Side-chain swaps in a minibinder against a YozE SAM-like fold

The binder covered a largely helical surface of its target, a YozE SAM-like fold from Alkalibacterium, where aromatic and aliphatic side chains lay among charged ones. The binder was a 78-residue minibinder that touched this surface with three helices. All structures and binding effects described here came from computation, with nothing measured.

Target sequence: MEYIQWLEKQEYESSLKNMAKDIQMDYSFPHGKGFDEMLEYFKQSDVDPRIIYLFTWSYSVYLVELRKRVEQLEEEFIREIEEN

Starting binder sequence: MSLTKKERIKRRARELTEKAKASVDPSDDDDIIAVYTEIVRLLEDAEDEEALEVAVLYAAAIQRYAIRVLRESRKRRQ

This is the structural model for those sequences.
Amino acid sequence: MEYIQWLEKQEYESSLKNMAKDIQMDYSFPHGKGFDEMLEYFKQSDVDPRIIYLFTWSYSVYLVELRKRVEQLEEEFIREIEEN
Amino acid sequence: MSLTKKERIKRRARELTEKAKASVDPSDDDDIIAVYTEIVRLLEDAEDEEALEVAVLYAAAIQRYAIRVLRESRKRRQ
């Protein structure tokens, strides 16, 4: 599954849904390319840094979902670092 | 997953998190974007389950750190 297809399926996150719509309507967006090409496109477009933050964060979430993770270990680790 | 493997994964993720916290200005959007860019590359380059899980823990920690610091910064400016 490609990132844009994944992004379009994130119906429960309004910010991701809005970004997906903006990308779909943007004929200059580098569809079918990878993370580096998409990141460079956003940087060259001088968009609000919050858009670039949303993109980089959501891309990391997409990769996590593709590759599975251990949810139990994550909860344990977060509690440990927050106790300090 | 063995207990030793879990502890090794957590230790590496903590090392990455502490390094980022020491070098990142949380009020500078470019610094935060750079950390998430690093996280994406760690996830893409992960060759085994251990490397992948380290990157996942690091990503989760950075997300919570960024949110917490942004909230505290806004309170001080009010």
């Amino acid at each position: 599954m490609e990132y844009i297809q994944w992004l379009e399926k994130q119906e429960y996150e309004s910010s991701l849904k809005n970004m997906a719509k903006d990308i779909q309507m943007d004929y200059s967006f580098p569809h079918g390319k990878g993370f580096d090409e998409m990141l460079e496109y956003f940087k060259q477009s001088d968009v609000d840094p919050r858009i670039i933050y949303l993109f980089t964060w959501s891309y990391s979430v997409y990769l996590v979902e593709l590759r599975k993770r251990v949810e139990q270990l994550e909860e344990e680790f977060i509690r440990e670092i927050e106790e300090n | 997953m063995s207990l030793t493997k879990k502890e090794r994964i957590k230790r590496r993720a903590r090392e990455l998190t502490e390094k980022a916290k020491a070098s990142v200005d949380p009020s500078d959007d470019d610094d935060i974007i750079a950390v998430y860019t690093e996280i994406v590359r760690l996830l893409e380059d992960a060759e085994d389950e251990e490397a992948l899980e380290v990157a996942v823990l690091y990503a989760a920690a950075i997300q919570r750190y960024a949110i917490r610091v942004l909230r505290e910064s806004r309170k001080r400016r009010q």

Each candidate was built on the best design so far, called the template, and compared with it.

Predicted binding improved after Y36F. The tyrosine in the binder's second helix had rested against the target's Y53, T56 and W57, and phenylalanine kept those partners. Dropping the hydroxyl probably suited this largely aromatic site, where a buried polar group can be costly. This candidate became the template.

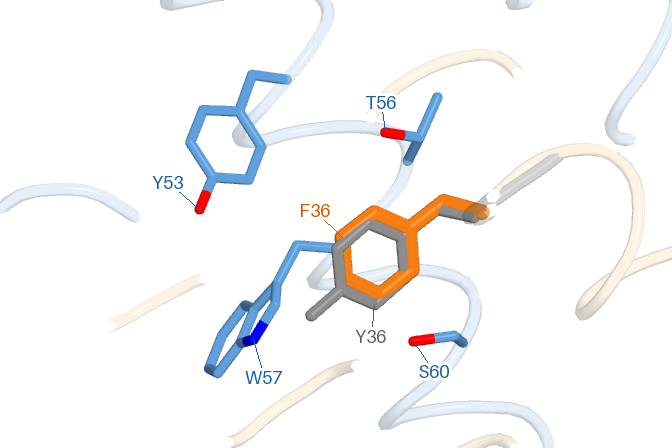
Y36F beside the target's Y53, T56, W57 and S60, with the old side chain gray, the new one orange and target residues blue, as in all close-ups. Only one of the repeated predictions is pictured each time, with dashes for its possible hydrogen bonds; the text counts only contacts that most of the models share.

With K6R, the binder was expected to bind much as before. In the first helix, lysine had leaned on the target's L73, whereas arginine formed a salt bridge with its E76. The binder's R14 meanwhile lost a bridge to the target's E80, perhaps cancelling the gain. The template stayed.

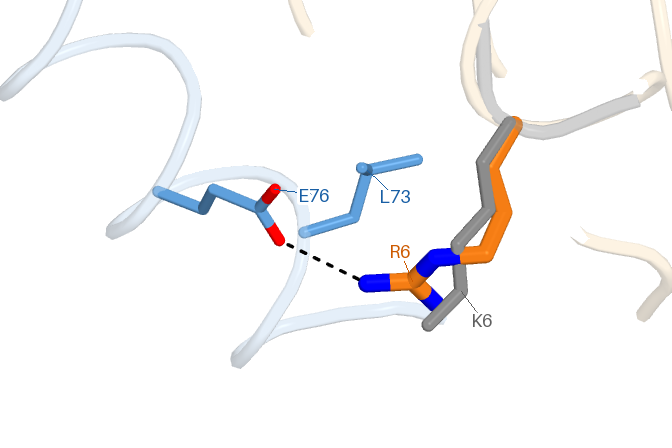
K6R with the target's L73 and E76.

Introduced into the third helix, L52D left the predicted affinity about level. Leucine had lain against the target's R67, and aspartate paired with its charge instead. Either kind of contact seemed acceptable, and the swap was not kept.

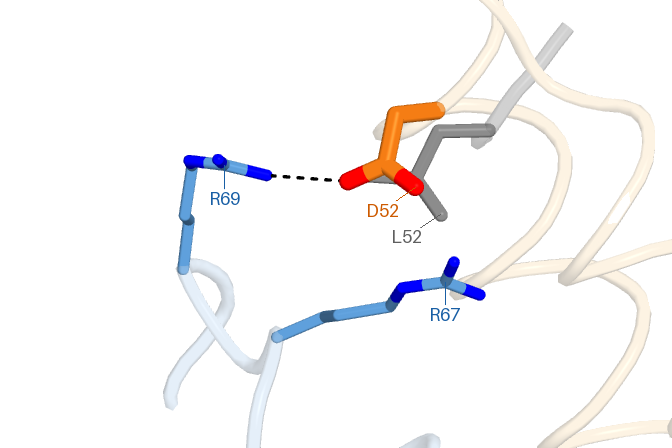
L52D with the target's R67 and R69.

The I32K change greatly helped modelled binding. In the template, this second-helix isoleucine had no consistent partner, while lysine lay against the target's Y53. A long, positively charged side chain can sit favorably along an aromatic ring, which may explain the gain. K32 was carried forward.

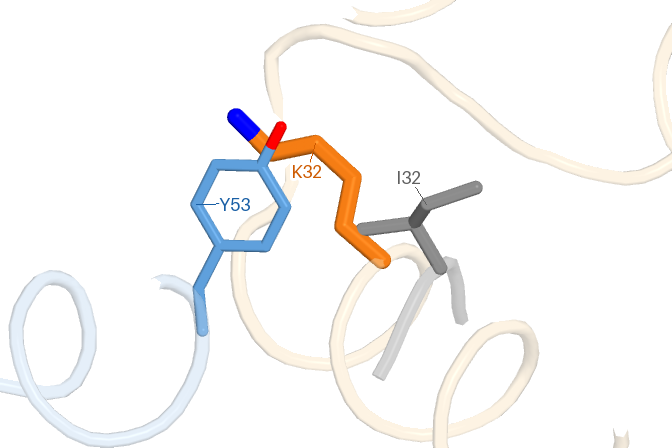
I32K with the target's Y53.

When M1F/L43W/L52E/A59L was made, computed binding went down sharply. Binder position 1 stayed clear of the target, and E52 formed a salt bridge with the target's R67. W43 still touched the target's L63 and V64 but lacked the backbone hydrogen bond that L43 had made to R67. L59 reached the target's S60, V61 and V64, while the binder's Q63 lost its hold on S60 and V61. The bulky tryptophan was a plausible cause, though it was not tested alone. The candidate was dropped.

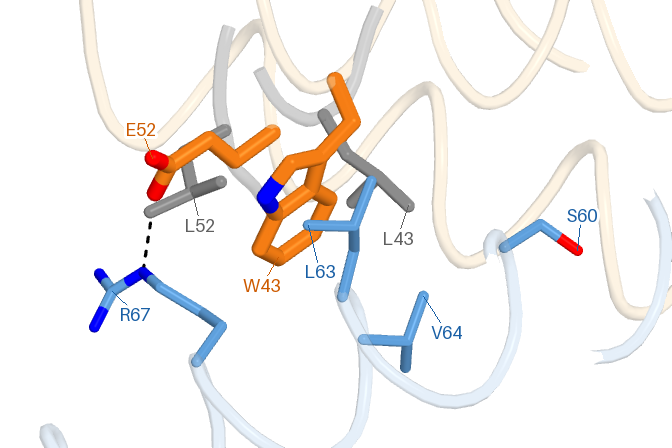
L43W and L52E with the target's S60, L63, V64 and R67.

Predicted binding deteriorated severely after K32I/T37L/R41V/L43S. These second-helix positions had engaged the target's Y53, F35, D36 and the patch around L63, respectively. The candidate could not be placed reliably on the target, so there were no new contacts to read. Reversing I32K probably contributed, and the template was retained.

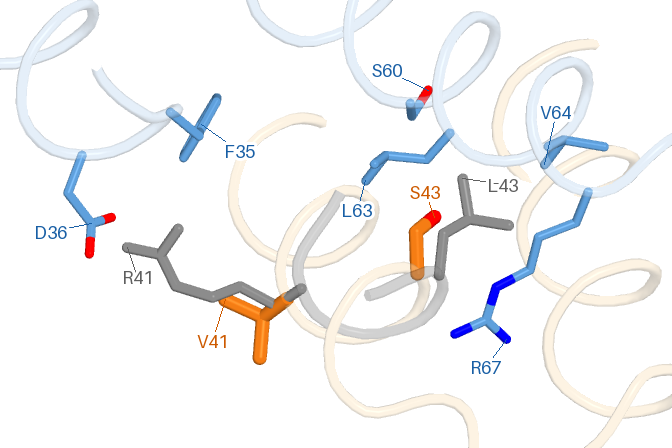
L43S and R41V with the target's F35, D36, S60, L63, V64 and R67.

Carrying T37K, the binder was predicted to bind less readily. Threonine had touched the target's F35. Lysine kept that contact and reached the target's L39, but also brought its charge near the target's K43. Repulsion likely outweighed the added packing, and T37 stayed.

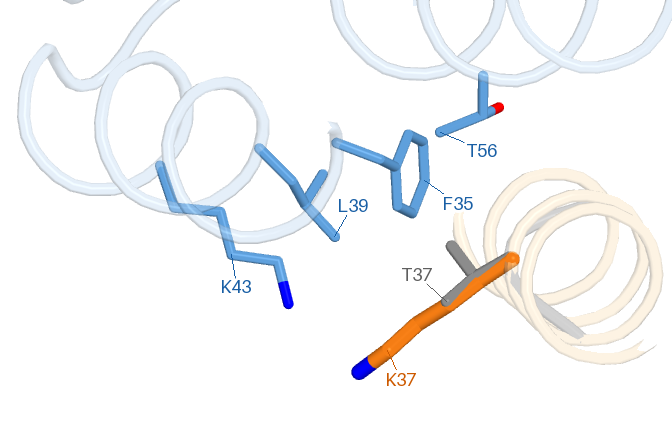
T37K with the target's F35, L39, K43 and T56.

I33M gave a modelled affinity that was badly compromised. Isoleucine in the second helix had fitted against the target's P49, I52 and Y53. Methionine no longer touched P49, and the binder's I67 parted from the target's W57. A longer, more flexible side chain may have fitted this spot poorly. The swap was discarded.

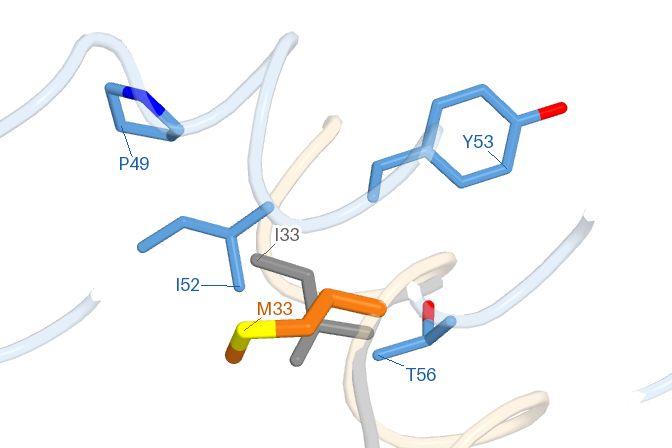
I33M with the target's P49, I52, Y53 and T56.

The K6R/A51E/L52N/A59F change helped predicted binding. In the third helix, A59 had only grazed the target's V64, whereas F59 spread across its S60, V61 and V64, apparently at the expense of the binder's Q63. N52 stayed against the target's R67 and added a hydrogen bond to it, R6 bridged to the target's E76, and E51 had no partner. The broad ring was an appealing explanation, but the credit belonged to the set, all of which entered the template.

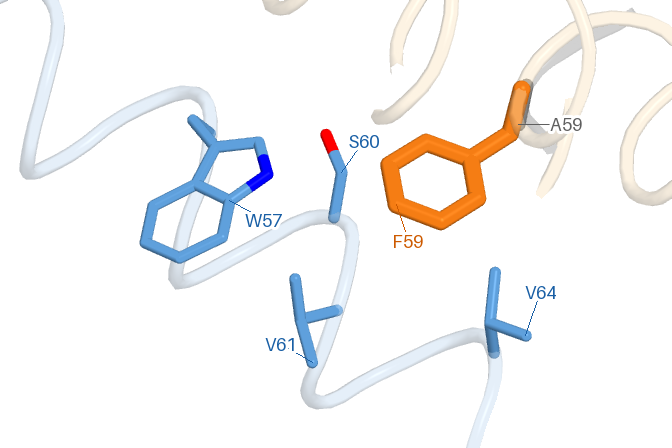
A59F with the target's W57, S60, V61 and V64.

When I33S/R41W/E44L/R64L was made, expected binding stayed put. S33 kept the target's I52 and Y53 but let go of P49. W41 remained on the target's F35 and replaced the salt bridge to D36 with a hydrogen bond. L44 touched the target's L63 as glutamate had, and L64 kept the target's I78 while trading a salt bridge with E82 for simple contact. Most partners survived, which may explain the tolerance. The template was unchanged.

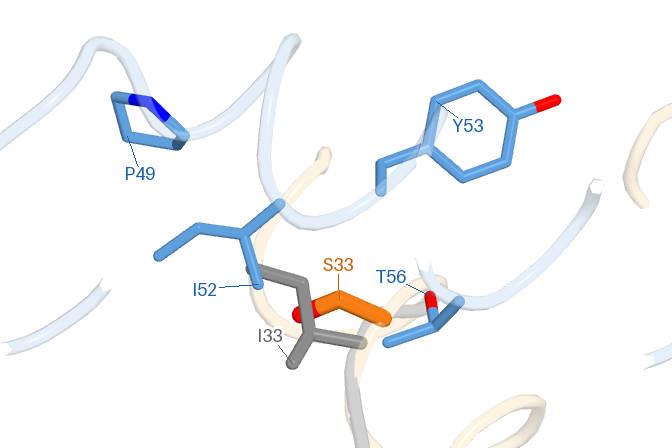
I33S with the target's P49, I52, Y53 and T56.

Computed binding deteriorated steeply after A13L/D29S/V56A/R64K. In the template, A13 had met the target's F77, D29 its P49 and R50, V56 its R69, and R64 its I78 and E82. No trustworthy bound arrangement emerged, leaving the cause open, although leucine might have crowded F77. None of these swaps was kept.

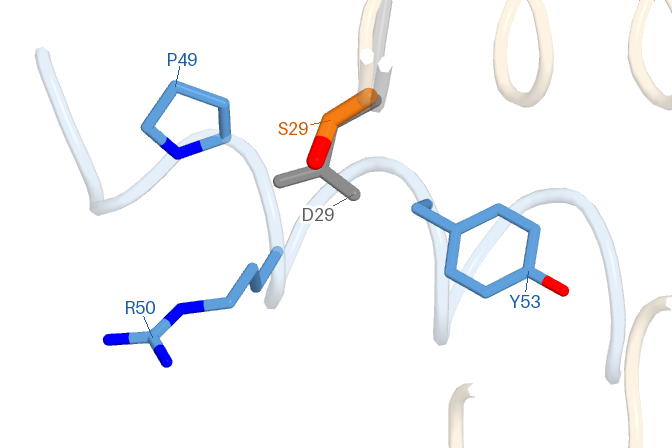
D29S with the target's P49, R50 and Y53.

With A13V/K32Y/R41Q/F59L, the binder was expected to bind far less readily. Y32 and L59 kept their predecessors' partners, but V13 lost the target's F77, and Q41 lost its F35 and D36. The binder shifted, and its R6 and K10 no longer bridged to the target's E76. The damage could not be traced to one swap, and the template stood.

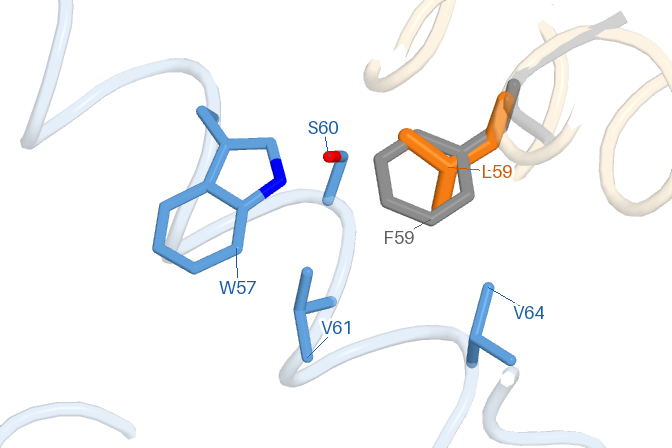
F59L, with the old binder laid onto the new pose, beside the target's W57, S60, V61 and V64.

Introduced into the third helix, S73Q conserved the predicted affinity. Neither serine nor glutamine made lasting contact with the target, consistent with a position outside the interface. It was not adopted.

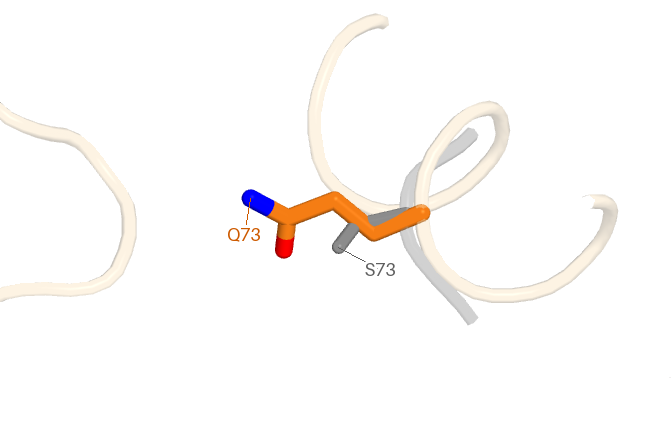
S73Q, with no target residue close enough to draw.

The K10N/K32H/I33V/R41I change greatly hurt modelled binding. K10 had lain along the target's L73 and F77 and bridged to its E76 and E80, but asparagine reached only F77. I41 lost the target's F35 and D36, and V33 lost its P49, although H32 hydrogen-bonded to its Y53. Losing salt bridges on both the first and second helices probably mattered. The candidate was set aside.

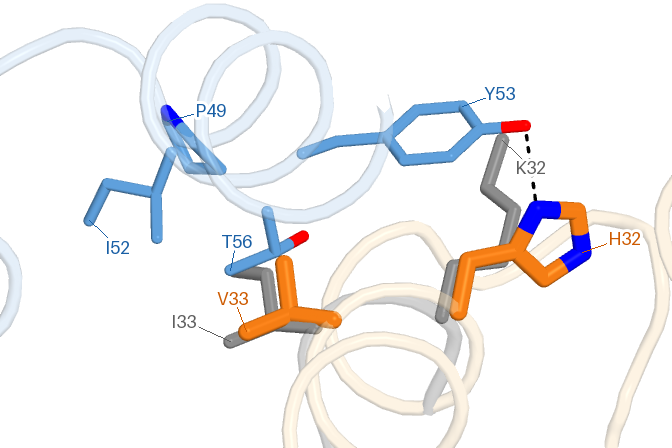
I33V and K32H with the target's P49, I52, Y53 and T56.

When I33T/V35A/E38D/E53Q was made, predicted binding went up. T33 gave up the target's P49 but kept its I52 and hydrogen-bonded to the backbone of its Y53. Position 53 in the binder's third helix moved its hydrogen bond from the backbone of the target's V70 to that of K68. Binder positions 35 and 38 had no steady partners before or after. Threonine's compact shape and hydroxyl may have suited the site, though its share was not isolated. This became the template.

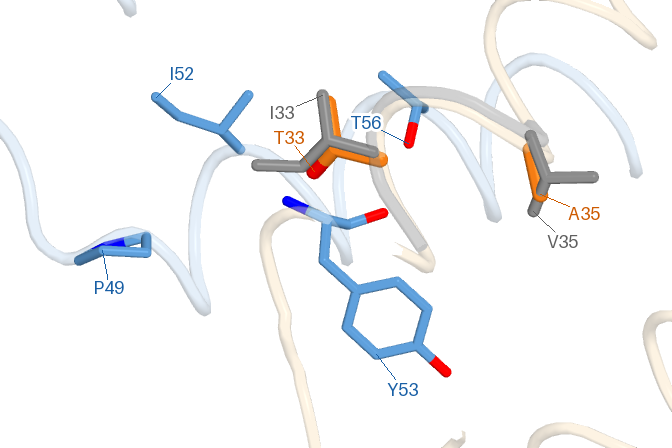
I33T and V35A with the target's P49, I52, Y53 and T56.

Computed binding deteriorated drastically after K10R/A13L/T37H/L43G. K10 and A13 had shared the target's F77, T37 had met its F35, and L43 had covered its L63, V64 and R67. The candidate had no dependable position on the target. Glycine removes packing and tends to weaken a helix, but any of the swaps could have contributed, and none was kept.

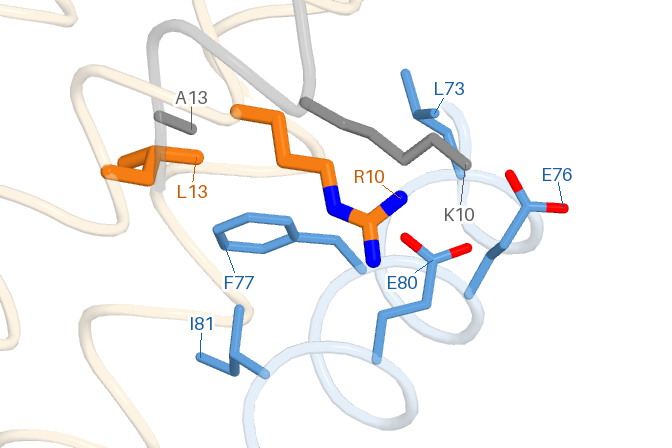
K10R and A13L, with the variant laid onto the earlier design's pose, beside the target's L73, E76, F77, E80 and I81.

The best design overall was therefore the template carrying K6R/I32K/I33T/V35A/Y36F/E38D/A51E/L52N/E53Q/A59F. It was predicted to bind far better than the starting binder, with a confidently modelled interface.

Final binder sequence: MSLTKRERIKRRARELTEKAKASVDPSDDDDKTAAFTDIVRLLEDAEDEEENQVAVLYFAAIQRYAIRVLRESRKRRQ

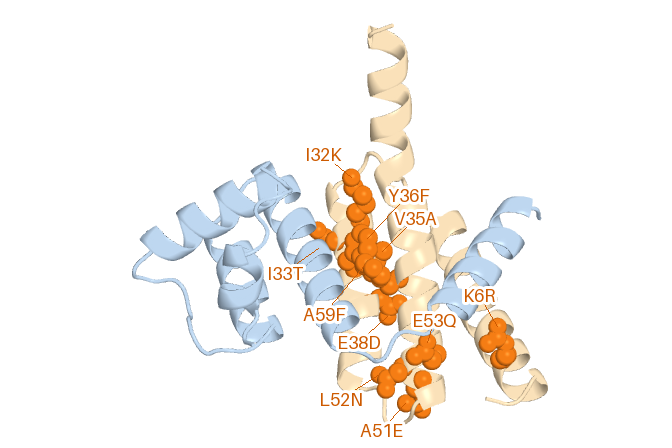
The whole final complex, with the target pale blue, the binder pale orange and side chains that differ from the start as orange spheres.

For this target, the predictions favored a nonpolar center with well-placed polar groups around it. Single swaps gave the clearest guidance: phenylalanine at binder position 36 against the target's Y53, T56 and W57, and lysine at 32 along Y53. They also argued against methionine at 33 and against lysine at 37, near the target's K43.

Evidence from combined swaps was less certain. It favored a compact, hydroxyl-bearing threonine at binder position 33, leucine at 43 against the target's L63 and V64, and phenylalanine at 59 across its S60, V61 and V64. It also favored keeping K10 near the target's E76 and E80, and a hydrogen-bond donor such as arginine at 41 within reach of its D36. Position 52 accepted varied side chains beside the target's R67. Every candidate that enlarged the binder's A13, replaced its K32 or L43, or placed leucine at 59 was predicted to bind far worse, so those were changes to avoid.